# Mutating a minibinder against a phage tail assembly chaperone

The target was a tail assembly chaperone from unclassified Caudoviricetes.

Target sequence: MTENVALPANELTVTVTEDDIREGKKNSPLSCPIALAIRHSGPNVEHACVGREDVSVEWAPPTRASVRPRGEYRMPKEASEFIHRVDNGLAVEPFEFTMTLQPEVDEPVERIVDSILKIEAAKATKATGKGA

Starting binder: MSKKEKSILELLLSDSPFPGISKETYKEGLKELLKEGEKKYSNSSKRELERWIMRVKNRIKRKLYKRLFNQ

Folding the sequences together gives this model.
Amino acid sequence: MTENVALPANELTVTVTEDDIREGKKNSPLSCPIALAIRHSGPNVEHACVGREDVSVEWAPPTRASVRPRGEYRMPKEASEFIHRVDNGLAVEPFEFTMTLQPEVDEPVERIVDSILKIEAAKATKATGKGA
Amino acid sequence: MSKKEKSILELLLSDSPFPGISKETYKEGLKELLKEGEKKYSNSSKRELERWIMRVKNRIKRKLYKRLFNQ
Repeated sequence: MTENVALPANELTVTVTEDDIREGKKNSPLSCPIALAIRHSGPNVEHACVGREDVSVEWAPPTRASVRPRGEYRMPKEASEFIHRVDNGLAVEPFEFTMTLQPEVDEPVERIVDSILKIEAAKATKATGKGA
Repeated sequence: MSKKEKSILELLLSDSPFPGISKETYKEGLKELLKEGEKKYSNSSKRELERWIMRVKNRIKRKLYKRLFNQ
């Protein structure tokens, strides 16, 4: 059914397999074992970006015109410890965990957005000869 | 350019530019994000730097879209 394309679930259960551990890369939010495992954990997961304590997950949109579903998740301590071990080259074992949807963190990006628009305005000012 | 810097730059430039902002301006504005990330996370892991970059980049895109198209 086309209507079963994922919306952000409140909880997502992730199974990290031996294959994920073997193929995953350390120090990689996009390609570590947990990132690979998330892509395998639900239908139409297109991307996962895994931090130390949280994850951004994106799903394929249900139609070309639909908004791409996104969710921000908090990982339990055992998943964070797994990531620490992977990133430090320590041994890890397959395991399963559940992560919980959380409100999006508002990153204060106005300064960067203003900088981008200021650069564009400065180019226009330079071209017209208008100062400052 | 170091392998770390190339990897971060590839993440920063992976998307198409927005309509109404030139490619050059978008690329230059994202250079500021890279500099801030390197400064802020100089002693942090590559994972934490890239994670922060990706979150900030996605938020920037959404806000630029809003500012340029009024909603």

All structures and binding changes described here were predicted, not measured.

## Candidate 1: Glu48Trp, Lys63Gln, Leu68Met

With Glu48Trp, Lys63Gln and Leu68Met in helix 3, the binder ranked far worse than the starting design, which remained the current lead. Originally, Glu48 hydrogen-bonded to the backbone of target Arg52, Lys63 formed a salt bridge with target Glu110, and Leu68 rested on target Leu117. The mutant could not be placed reliably, so its contacts offered no explanation.

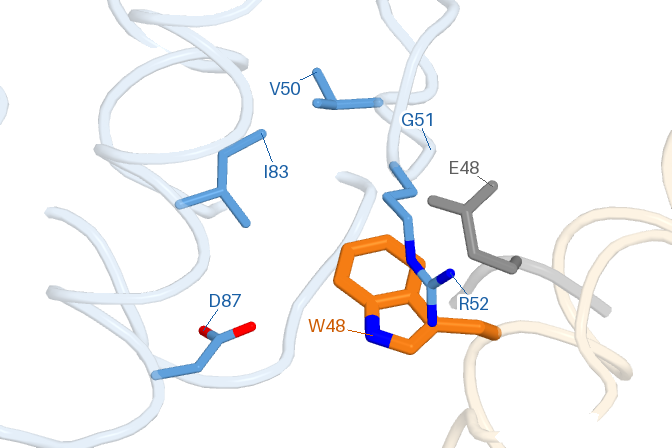
Glu48Trp near target Arg52, Ile83 and Asp87, with the old side chain gray, the new one orange and target residues blue. Dashes in these pictures mark polar contacts in a single prediction; the text follows the consensus of the predictions, so the two can differ.

## Candidate 2: Phe18Val, Arg51Phe, Tyr65Lys

Combining Phe18Val, Arg51Phe and Tyr65Lys gave a better predicted binder, which became the current lead. In helix 3, Arg51 had formed salt bridges with target Asp54 and Glu72. Phe51 instead lay against the target's Cys49, Val50, Gly51, Asp54 and Val55, while binder Arg55 took over the Glu72 pairing. A flat ring may suit these strands, where glycine leaves the backbone exposed. Positions 18 and 65 made no consistent contact, though their contribution could not be excluded.

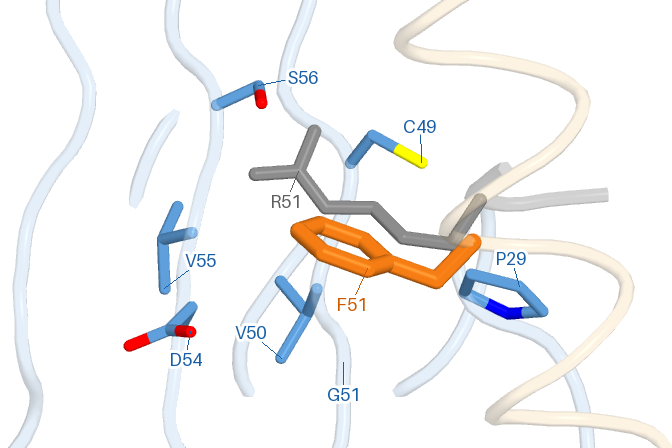
Arg51Phe beside target Cys49, Val50, Gly51 and Asp54.

## Candidate 3: Trp52Tyr, Met54Phe

Trp52Tyr and Met54Phe, both in helix 3, were together predicted to stabilize the complex and were kept. Met54 had only grazed target Leu30 and Cys49, whereas Phe54 packed against Leu30. Tyr52 gave up most of the tryptophan's contact with target Pro108. Firmer hydrophobic contact at Leu30 was a plausible reason, although neither mutation was tested alone.

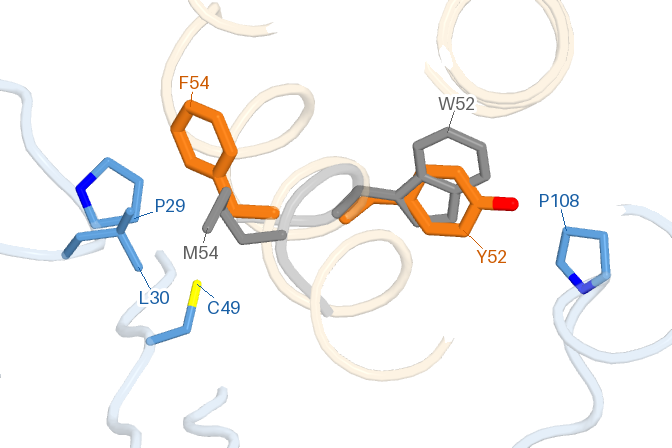
Met54Phe and Trp52Tyr with target Leu30, Cys49 and Pro108.

## Candidate 4: Leu30Met, Glu50Ile, Phe54Val, Val56Gln

The candidate carrying Leu30Met, Glu50Ile, Phe54Val and Val56Gln scored above the current lead and replaced it. Ile50 met target Pro29 as glutamate had, but offered that ring a nonpolar partner. The smaller Val54 reached both Leu30 and Cys49 on the target, and binder Leu11 joined in against Leu30. Gln56 exchanged target Glu107 and Pro108 for Val109, while Met30 in helix 2 stayed outside the interface. Together, the mutations may have improved the fit around the target's hydrophobic Pro29–Leu30 loop.

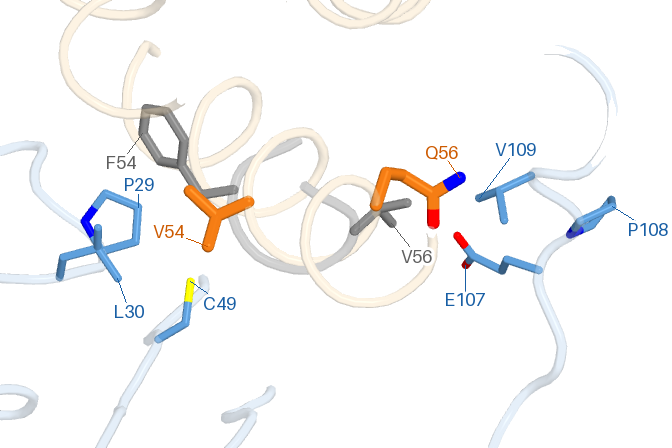
Phe54Val and Val56Gln with target Leu30, Cys49, Glu107 and Val109.

## Candidate 5: Ser2Thr, Asn58Phe, Arg62Ser

Ser2Thr, Asn58Phe and Arg62Ser produced a poorer predicted binder and were set aside. In helix 3, Phe58 packed against target His47 and Glu58, where asparagine had made little contact. Ser62 lost arginine's salt bridge to target Glu58, but also its proximity to the like-charged target Arg70. Loop position 2 had no lasting partner. The added packing apparently did not cover the combination's costs.

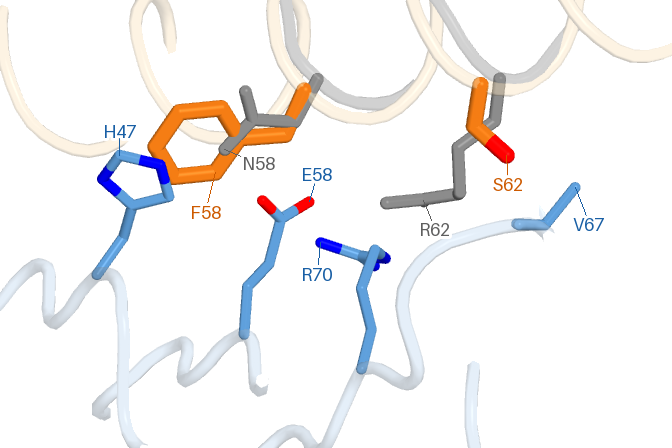
Asn58Phe and Arg62Ser among target His47, Glu58, Val67 and Arg70.

## Candidate 6: Arg47Leu, Gln56Met, Leu64Ile

After Arg47Leu, Gln56Met and Leu64Ile, the design was predicted to bind far worse, so the current lead stayed. Arg47 in helix 3 had nestled among target Asn27, Pro29, Cys32, Gly51 and Ile83, hydrogen-bonding to the Val50 backbone and pairing with Asp87. Leucine retained only Pro29. Met56 still touched target Val109, and Ile64 lost target Leu117. Removing the arginine network was the likeliest cause, though it was not isolated.

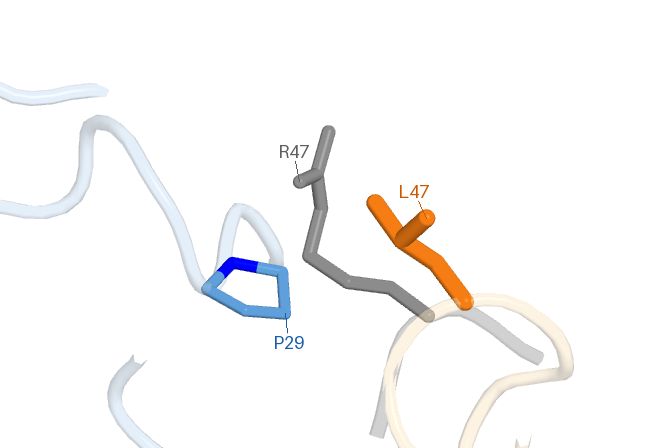
Arg47Leu near target Pro29, with the old binder superimposed on the new pose.

## Candidate 7: Glu24Trp, Glu32Ile, Glu48Asp

Glu24Trp, Glu32Ile and Glu48Asp left the ranking essentially unchanged and were not kept. In helix 2, Trp24 turned a glancing contact into packing against target Ile119 and Lys123, but Ile32 surrendered a salt bridge to target Arg111. Asp48 gained one with target Arg52. The gains and losses may have cancelled.

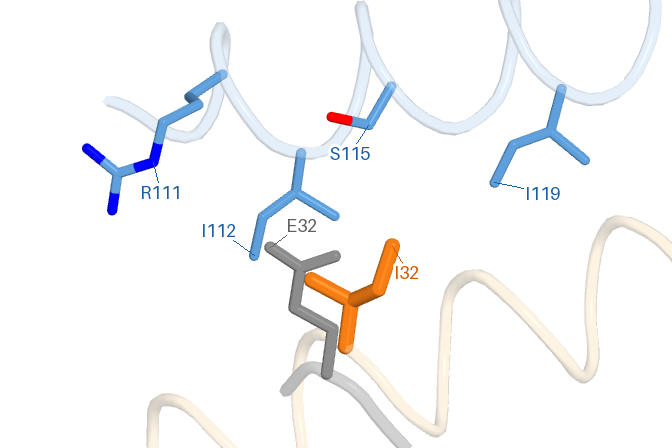
Glu32Ile facing target Arg111, Ile112, Ser115 and Ile119.

## Candidate 8: Glu36Tyr, Val54Glu, Arg62Leu

Together, Glu36Tyr, Val54Glu and Arg62Leu were predicted to destabilize the complex severely, and were dropped. Tyr36 in helix 2 traded a salt bridge with target Arg111 for contact with Pro108, and Leu62 could not pair with target Glu58. Glu54 kept target Cys49 but lost Leu30, as did binder Leu11. Placing a charge on this hydrophobic patch was probably costly, and the broken salt bridges may have added to it.

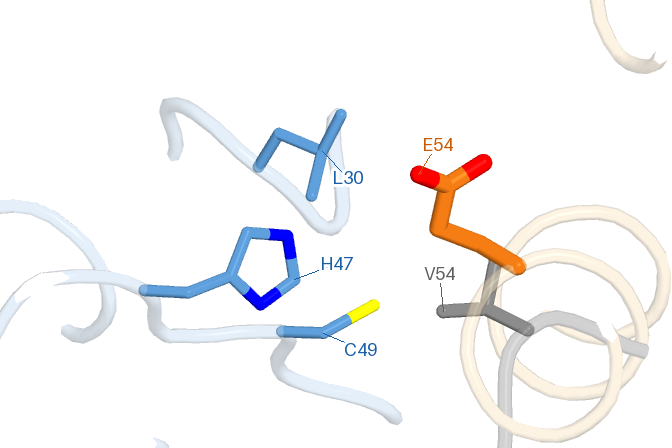
Val54Glu beside target Leu30, His47 and Cys49.

## Candidate 9: Arg47Asn, Gln56Leu

The Arg47Asn and Gln56Leu pair scored far below the current lead and was discarded. Leu56 preserved contact with target Val109, but the short, neutral Asn47 held none of arginine's partners. The binder shifted, with Glu48 leaving target Arg52 and Ile50 leaving target Pro29. This suggested that Arg47 anchored that end of helix 3.

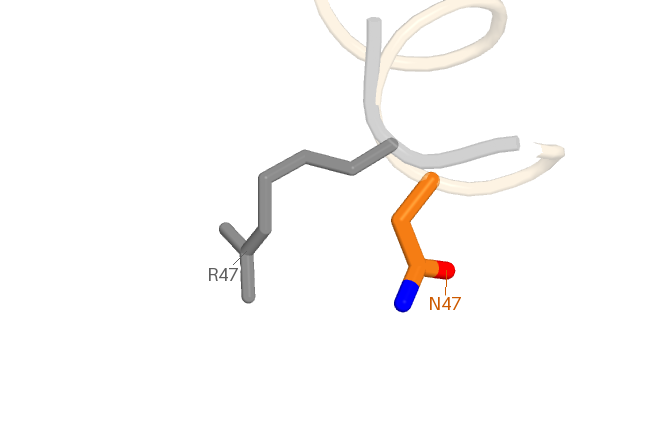
Arg47Asn with the old binder overlaid on the new pose and no target residue near enough to draw.

## Candidate 10: Arg47Asn, Ile60Met

Arg47Asn with Ile60Met ranked far worse, leaving the current lead in place. Met60 in helix 3 covered target Val109, Ile112 and Val113, just as isoleucine had. Asn47 again disengaged, and the binder again moved. A similar result with a different companion mutation strengthened the case against removing Arg47.

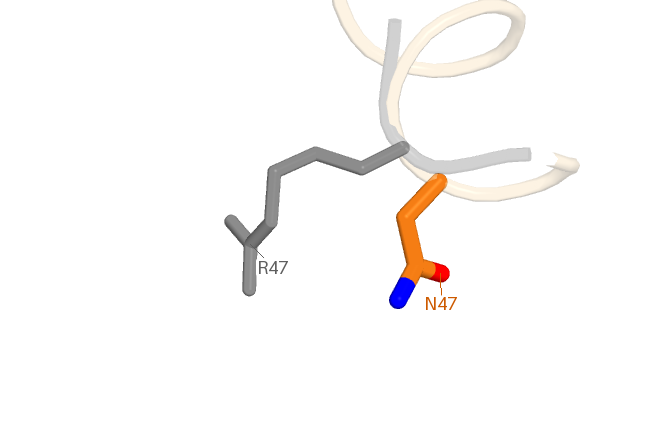
Arg47Asn, with the earlier binder aligned to the new pose and no target residue within drawing range.

## Candidate 11: Phe51His, Lys63Glu

A candidate with Phe51His and Lys63Glu scored about level with the current lead and was not adopted. His51 stayed on target Cys49, Val50 and Gly51 while losing Pro29 and Asp54. Glu63 kept target Val113 but lost Val109 and the Glu110 salt bridge. Histidine's flat ring may have substituted adequately, or the mutations may have had opposing effects.

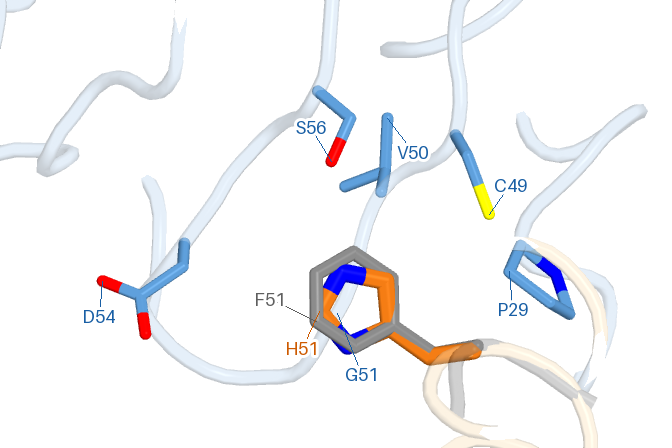
Phe51His with target Pro29, Cys49, Val50, Gly51 and Asp54.

## Candidate 12: Ser16Ala, Arg62Ser, Lys63Glu

With Ser16Ala, Arg62Ser and Lys63Glu, the design was predicted to bind better and became the current lead. The direct contacts did not readily explain this: salt bridges to target Glu58 and Glu110 disappeared, and loop position 16 had no regular partner before or after. Removing Arg62 may have eased repulsion from target Arg70. Helix 3 may also have settled better, since Tyr52 and Gln56 gained contact with target Glu107, and Arg55 with target Val105.

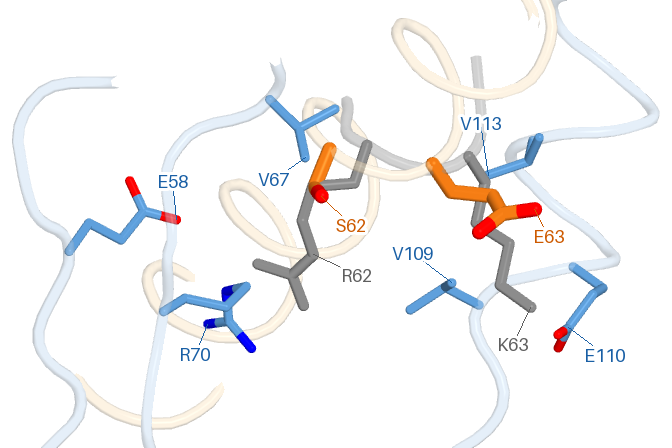
Lys63Glu and Arg62Ser with target Glu58, Arg70, Glu110 and Val113.

## Candidate 13: Pro17Asp, Asn58Phe

Pro17Asp plus Asn58Phe ranked worse and was not carried forward. In the current lead, Asn58 hydrogen-bonded to target His47. Phe58 replaced that bond with packing across the target's His47, Ser56 and Glu58, while binder contacts with target Val105 and Glu107 were lost. Position 17 stayed off the target, although removing a proline could have loosened its loop.

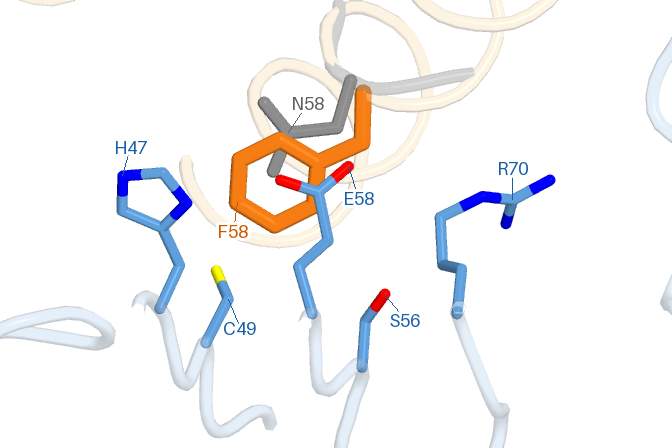
Asn58Phe near target His47, Ser56 and Glu58.

## Candidate 14: Leu11Ile, Asn58Phe

Predicted binding was about the same with Leu11Ile and Asn58Phe, so the current lead stood. Ile11 in helix 1 only brushed target Leu30, where leucine had packed. Phe58 lost the hydrogen bond but spread over target His47, Cys49, Ser56 and Glu58. That broader packing may have compensated.

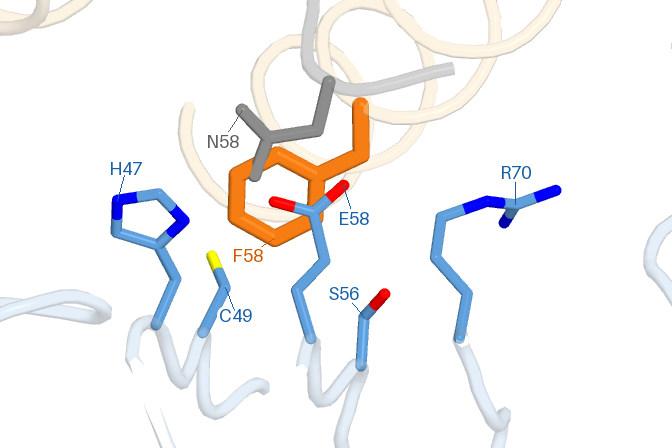
Asn58Phe with target His47, Cys49, Ser56 and Glu58.

## Candidate 15: Pro17Asp, Asn58Phe, Lys66Arg

The combination of Pro17Asp, Asn58Phe and Lys66Arg scored below the current lead and was dropped. Asp17 gained a salt bridge to target Arg64. However, Phe58 again exchanged the hydrogen bond to target His47 for packing, and Arg66, late in helix 3, retained little of lysine's contact with target Val67. The new charge pair was apparently not enough.

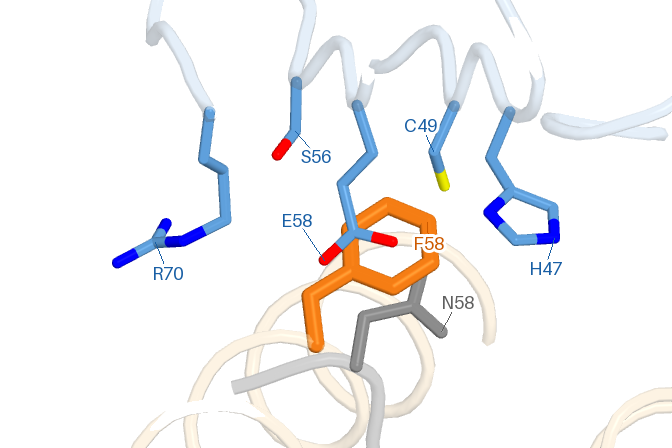
Asn58Phe alongside target His47, Glu58 and Arg70.

## Candidate 16: Lys4Glu, Asn58Phe, Lys66Arg

Introducing Lys4Glu, Asn58Phe and Lys66Arg made a poorer predicted binder, and the current lead was retained. Position 4 in helix 1 stayed outside the interface. Phe58 lay against target His47 and Glu58 without the hydrogen bond, and Arg66 lost target Val67. Either loss could have mattered, but their effects could not be separated.

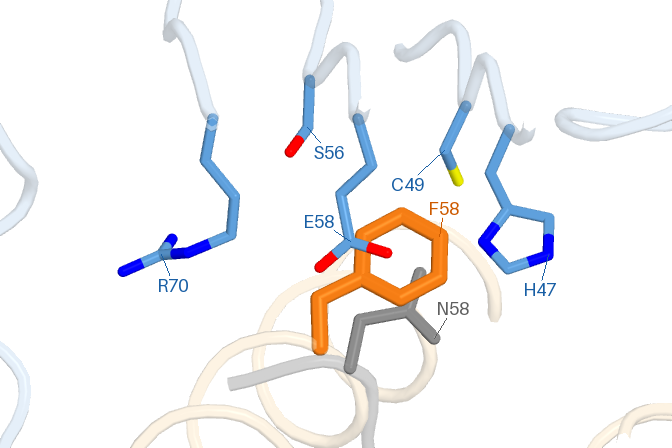
Asn58Phe amid target His47, Cys49, Glu58 and Arg70.

## The final design and what the target wants

Candidate 12 was the best overall, ranking far better than the start with a confidently predicted interface. It carried Ser16Ala, Phe18Val, Leu30Met, Glu50Ile, Arg51Phe, Trp52Tyr, Met54Val, Val56Gln, Arg62Ser, Lys63Glu and Tyr65Lys.

Final binder: MSKKEKSILELLLSDAPVPGISKETYKEGMKELLKEGEKKYSNSSKRELIFYIVRQKNRIKSELKKRLFNQ

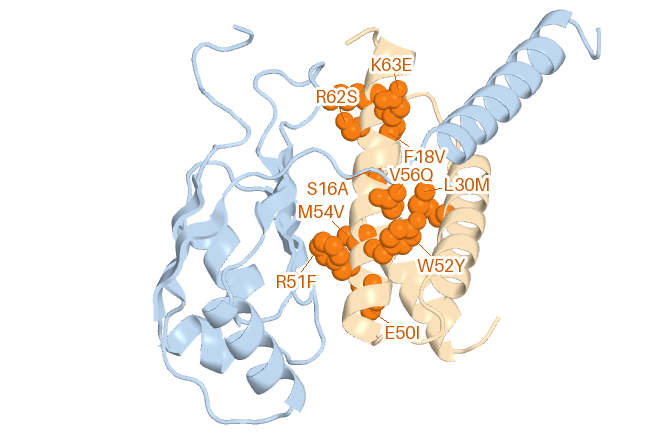
The final complex, with the target pale blue, the binder pale orange and side chains that differ from the start as orange spheres.

The predictions favored an interface carried mainly by binder helix 3. The clearest preference was for arginine at 47, reaching target Asp87 and the Val50 backbone. Nearby, the favored combinations placed nonpolar side chains: Ile50 on target Pro29, an aromatic ring at 51 over target Cys49 to Gly51, and a compact Val54 against target Leu30 and Cys49.

The hydrophobic binder residues Ile21, Leu33, Ile60, Leu64 and Leu68 covered the target helix from Ile112 to Leu117 in both the starting and final designs, although their individual importance was untested. Polar Gln56 and Asn58 supplied hydrogen bonds to the target's Glu107 backbone and His47, respectively.

The predictions argued against replacing Arg47 and, less certainly, against a negative charge at binder position 54 or arginine at 66. No candidate with Phe58 improved on its lead despite the added packing, and the salt bridges from binder positions 62 and 63 were dispensable in the final combination. Extra contacts alone were therefore a poor guide to predicted binding.